User: How can an antibody grip a site where charged helical side chains sit beside a hydrophobic patch of strands? The target is the iron-only hydrogenase system regulator.

Target: MKKVAVISAILEEPKECQFKFNEVVSGFKGIIKGRMGIPCEEEGVSIVCIAVVGEMDTINSLTGKLGNIPHVSVKTSISKKEV

Starting Fv: VH: EVQLVESGGGLVQPGGSLRLSCAASGFTFSDYYMNWVRQAPGKGLEWVGEINRFFNFVTTHYAESVKGRFTISRDDSKNSLYLQMNSLKTEDTAVYYCARLMPLDAPGGRLAVVLDPWGQGTTVTVSS VL: DIVMTQTPLSLSVTPGQPASISCKSSQSFLKSYRKNYLNWVLQKPGQSPQRLIYEVSKRFSGVPDRFSGSGSGTDFTLKISRVEAEDVGVYYCMQLLKRSTFGQGTKLEIK

Advisor: It has to cover nonpolar surface while finding partners for the polar groups it buries. All structures and binding effects here are predictions from scoring modelled interfaces, not measurements. Binder residues are marked VH or VL and numbered sequentially along each chain; unmarked residues are the target's.

User: What does VH F54Q with VL Y33T do?

Advisor: Predicted binding is about unchanged, so the start remains the current lead. VH F54 lies against target L11, F21 and V48, and VL Y33 against H71. Neither replacement can be placed reliably, so contacts cannot explain the tie.

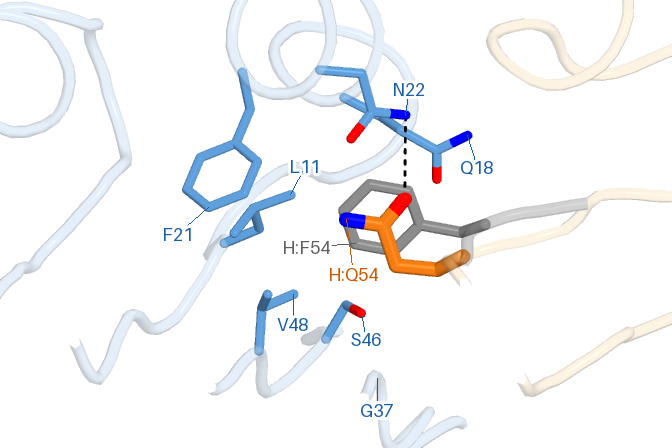
VH F54Q near target L11, F21 and V48, with the old side chain gray, the new one orange and target residues blue. Throughout, dashed lines are the polar contacts of just the one model drawn; the description keeps to bonds found in a majority of the models.

User: And VH D31F/Y32H/F55Y?

Advisor: This candidate is predicted to bind far more tightly and becomes the current lead. VH F31 adds N22 to its F19 contact, VH H32 stays on F19, and VH Y55 keeps R35 through G37 and V48 while leaving F21. An aromatic ring plausibly suits F19 better than a carboxylate, but no mutation can be credited alone.

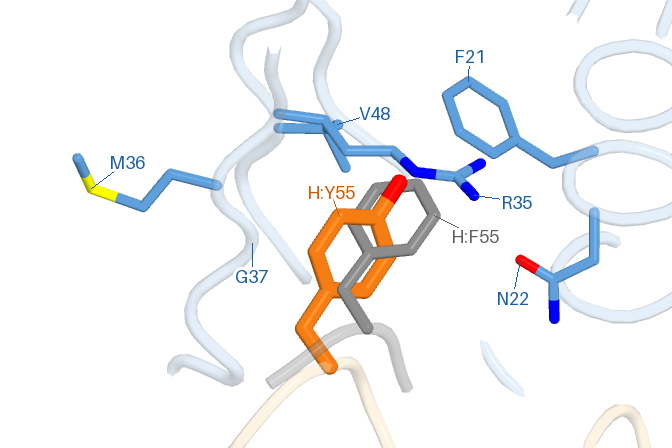
VH F55Y near target F21, R35, G37 and V48.

User: What about VH Y55E/L101E?

Advisor: It is expected to reduce affinity. VH E55 forms a salt bridge with R35 but gives up M36 and V48, while VH E101 adds one to K15, which the leucine already touched. The charge pairs may not repay the lost packing and the cost of shedding water.

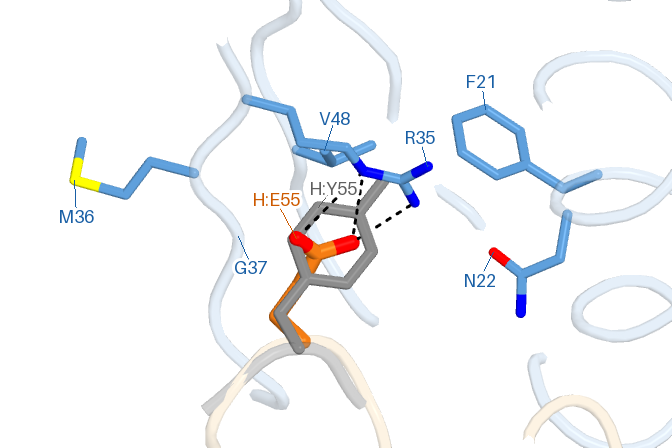
VH Y55E near target R35, M36 and V48.

User: VH F54S with VL N36R?

Advisor: The pair is inferior by the score. VH S54 only grazes the strands, losing the ring's hold on L11 and V48. VL R36 turns a hydrogen bond with E16 into a salt bridge and reaches H71. The emptied hydrophobic patch is a likely cost.

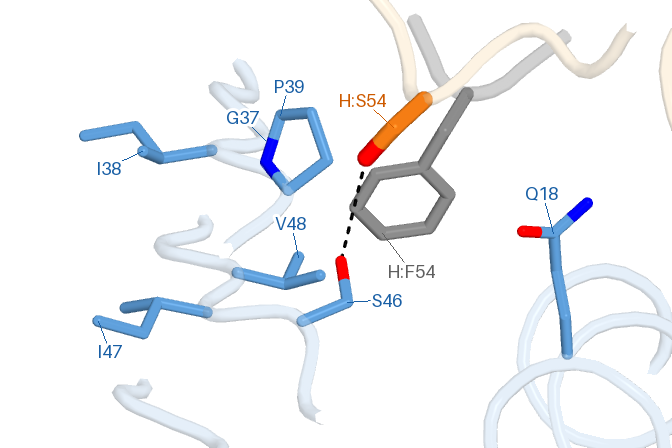
VH F54S near target G37, I38, S46 and V48.

User: What does VL N36K do alone?

Advisor: It is predicted to bind more weakly. Again a salt bridge replaces the hydrogen bond to E16, and neighbouring VL Y37 loses contact with K15. A compact neutral amide seems to fit better than a long cation.

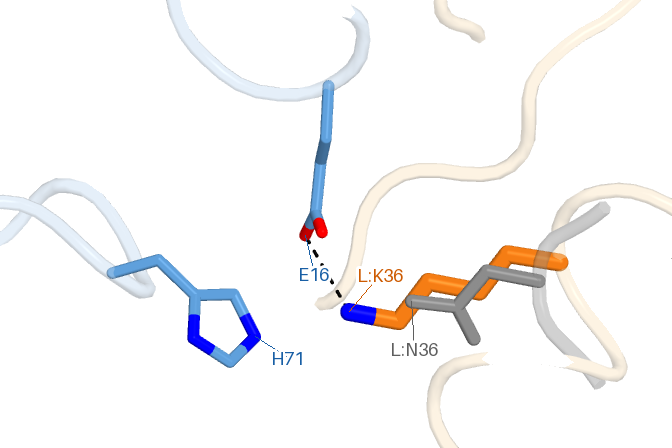
VL N36K near target E16 and H71.

User: How does VL Y37I/L97D fare?

Advisor: It scores level with the current lead and is not kept. VL 37 loses its hydrogen bond to E13, and VL 97 its backbone bond to K15. A new salt bridge from VL R34 to E16 may compensate.

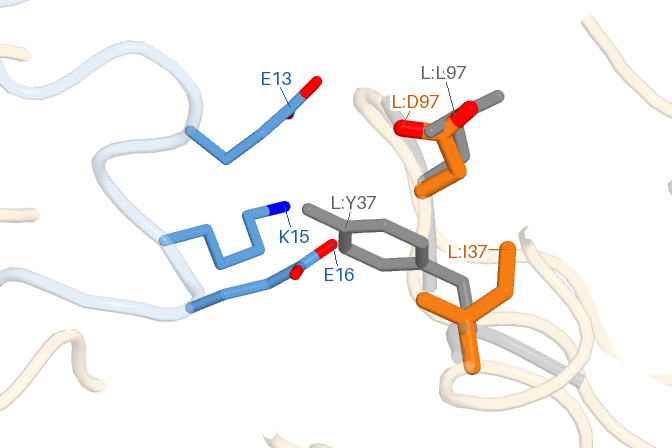
VL Y37I/L97D near target E13, K15 and E16.

User: And VL K31R/Y37R?

Advisor: This is expected to enhance affinity and becomes the current lead. Where tyrosine hydrogen-bonded to E13, VL R37 forms salt bridges with both E13 and E16. VL 31 makes no lasting contact before or after, so the arginine spanning two carboxylates is the likelier contributor, though it is not isolated.

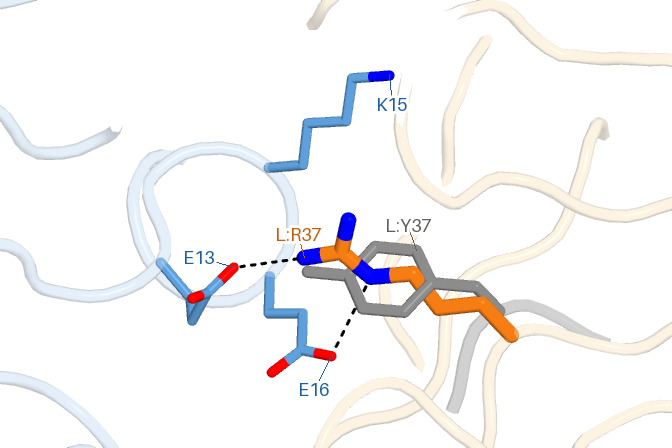
VL Y37R near target E13, K15 and E16.

User: What about VL K98Y?

Advisor: Weaker binding is predicted. The backbone hydrogen bond from VL 98 to K15 disappears, and tyrosine hardly reaches that residue. The ring may shift the loop.

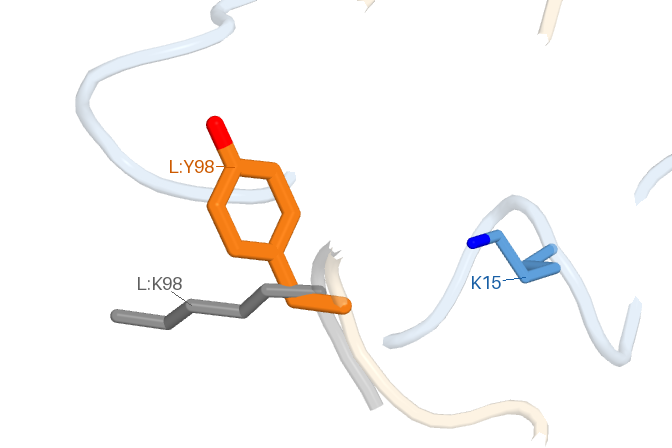
VL K98Y near target K15.

User: VH Y33E with VL R34Y?

Advisor: By the score, this is far inferior. It removes the VH Y33 ring from P14 and K15, and the VL R34 charge that paired with E13. The new arrangement is uncertain, so either loss could be responsible.

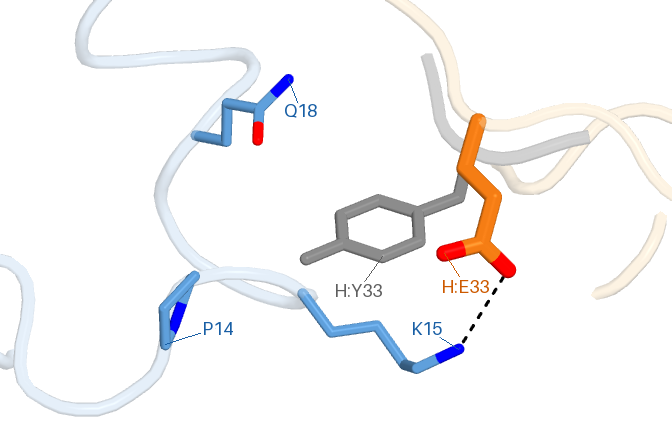
VH Y33E near target P14, K15 and Q18.

User: How about VH Y55F/V113I?

Advisor: It is expected to reduce affinity. VH F55 gains F21 and VH I113 adds K15 to E16, but VH L111 loses C17 and P70. That loss, or the missing hydroxyl, may outweigh the local gains.

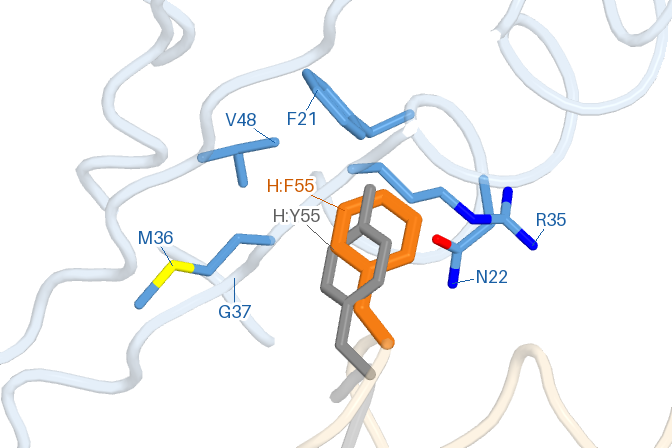
VH Y55F near target F21, R35 and V48.

User: What happens with VH F54W and VL L97G?

Advisor: The candidate is predicted to bind more tightly and becomes the current lead. VH W54 retains phenylalanine's contacts, adds F21 and P39, and hydrogen-bonds to the I47 backbone. Indole offers both a broader face and an NH donor. VL G97 makes a backbone hydrogen bond to K15, which leucine only brushed, so both mutations may help.

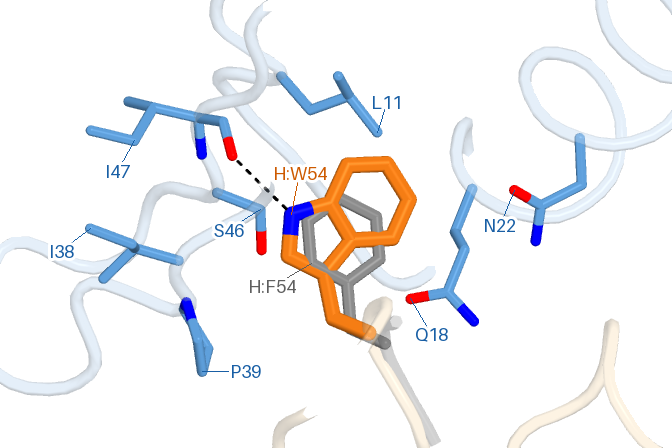
VH F54W near target L11, P39 and I47.

User: And VH F31N/R53N?

Advisor: A large reduction in affinity is expected. VH N31 keeps F19 but loses N22, and VH N53 loses the backbone hydrogen bond to Q18. VH Y33 also leaves Q18, suggesting a looser grip along the helix.

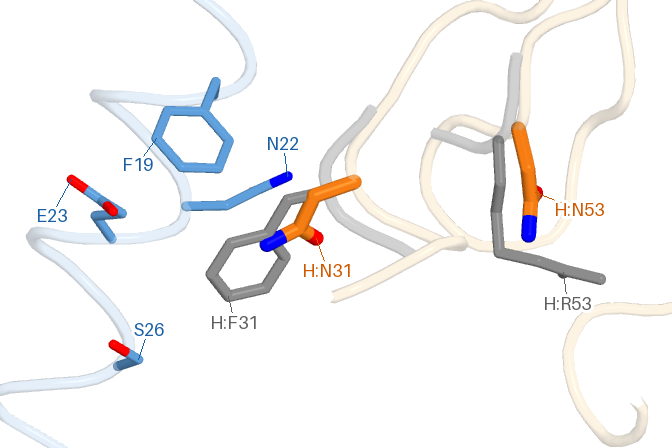
VH F31N/R53N with target F19, N22, E23 and S26.

User: VH T59H/L111S?

Advisor: That is inferior by the score. VH H59 adds a hydrogen bond to E41, but VH S111 keeps only E16, where leucine also covered C17, K20 and P70. The salt bridge from VH D105 to K20 goes too. Serine is probably too small for this surface.

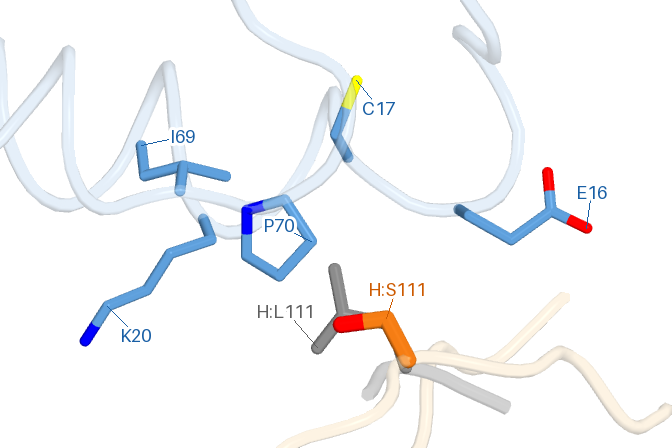
VH L111S near target E16, C17, K20 and P70.

User: What about VH W54F/Y55F?

Advisor: Restoring both phenylalanines is predicted to weaken binding. VH 54 loses the I47 hydrogen bond and its contacts with G37 through P39, although VH F55 gains F21. This supports aromatics bearing a polar group here, without separating the two positions.

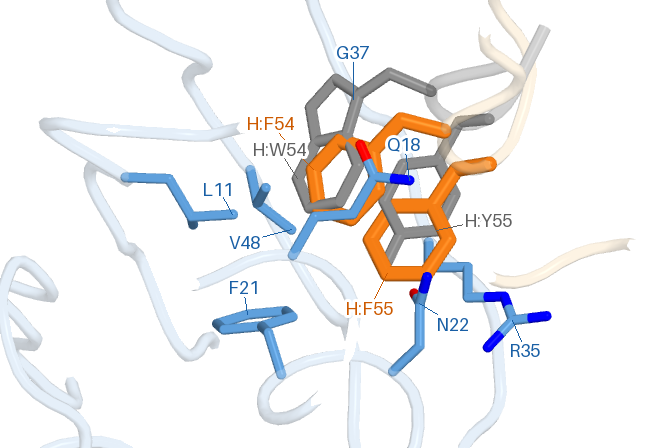
VH W54F/Y55F near target L11, F21, R35 and V48.

User: How does VH D105Y/V113Y do?

Advisor: It is predicted to bind far more weakly. VH Y105 trades the K20 salt bridge for packing on F19 and K20 and a hydrogen bond to E23, while VH Y113 adds one to the K15 backbone. However, VH F31 and VH Y33 lose contacts with Q18, so the added bulk may displace their loop.

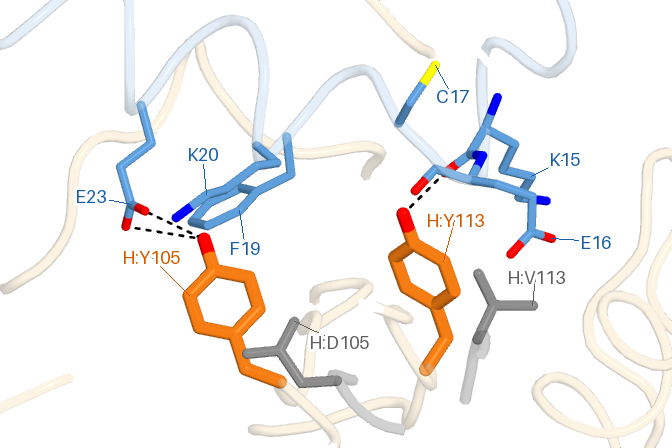
VH D105Y/V113Y near target K15, F19, K20 and E23.

User: And VH P103S?

Advisor: It is superior by the score and becomes the current lead. Proline rested on F19; serine instead hydrogen-bonds to the E16 backbone, while VH M102 takes up F19. Removing proline's constraint may let the loop make both contacts.

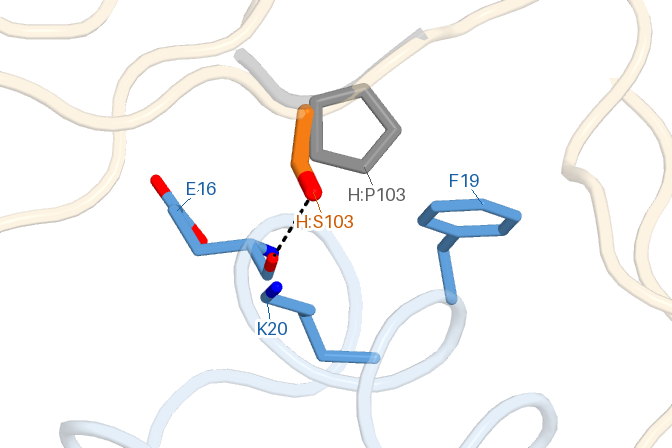
VH P103S near target E16, F19 and K20.

User: What does VH V113I do alone?

Advisor: Expected affinity is about the same, so valine stays. Both side chains touch K15 and E16. This hints that VH Y55F caused the earlier pair's decline, although the background has since changed.

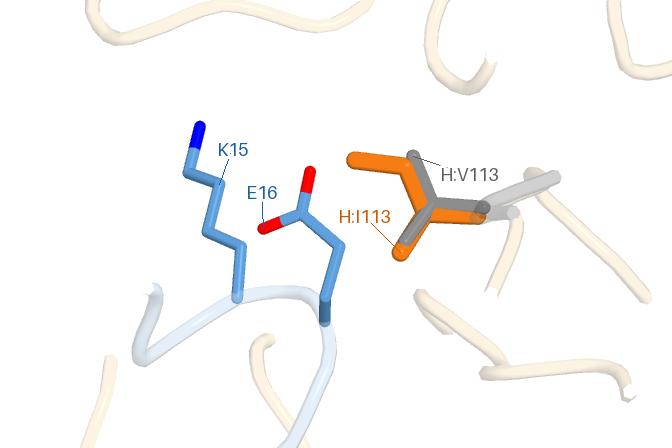
VH V113I near target K15 and E16.

User: Which candidate is best overall?

Advisor: The one carrying VH D31F/Y32H/F54W/F55Y/P103S and VL K31R/Y37R/L97G. It is predicted to bind far more tightly than the start, with a confidently modelled interface.

Final Fv: VH: EVQLVESGGGLVQPGGSLRLSCAASGFTFSFHYMNWVRQAPGKGLEWVGEINRWYNFVTTHYAESVKGRFTISRDDSKNSLYLQMNSLKTEDTAVYYCARLMSLDAPGGRLAVVLDPWGQGTTVTVSS VL: DIVMTQTPLSLSVTPGQPASISCKSSQSFLRSYRKNRLNWVLQKPGQSPQRLIYEVSKRFSGVPDRFSGSGSGTDFTLKISRVEAEDVGVYYCMQLGKRSTFGQGTKLEIK

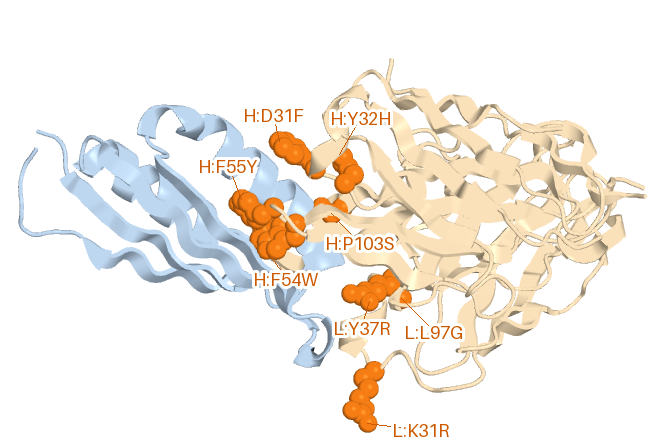
The final complex, with the target pale blue, the binder pale orange and side chains that differ from the start as orange spheres.

User: What does this target want from a binder?

Advisor: The predictions favor aromatics on the nonpolar surfaces: tryptophan at VH 54 against L11, F21 and V48, tyrosine at VH 55 beside R35, phenylalanine at VH 31 on F19, and tyrosine at VH 33 on P14 and K15. They favor arginines at VL 34 and VL 37 for the acidic E13 and E16 region, with leucine at VH 111 covering C17 and P70. Small residues suit the hydrogen bonds to K15 and E16: VL G97, VL N36 and VH S103. Several of these preferences rest on combined mutations.

They disfavor long cations at VL 36, tyrosine at VL 98, glutamates together at VH 55 and VH 101, and tyrosines together at VH 105 and VH 113. An extra salt bridge or hydrogen bond generally scores poorly when it costs established packing.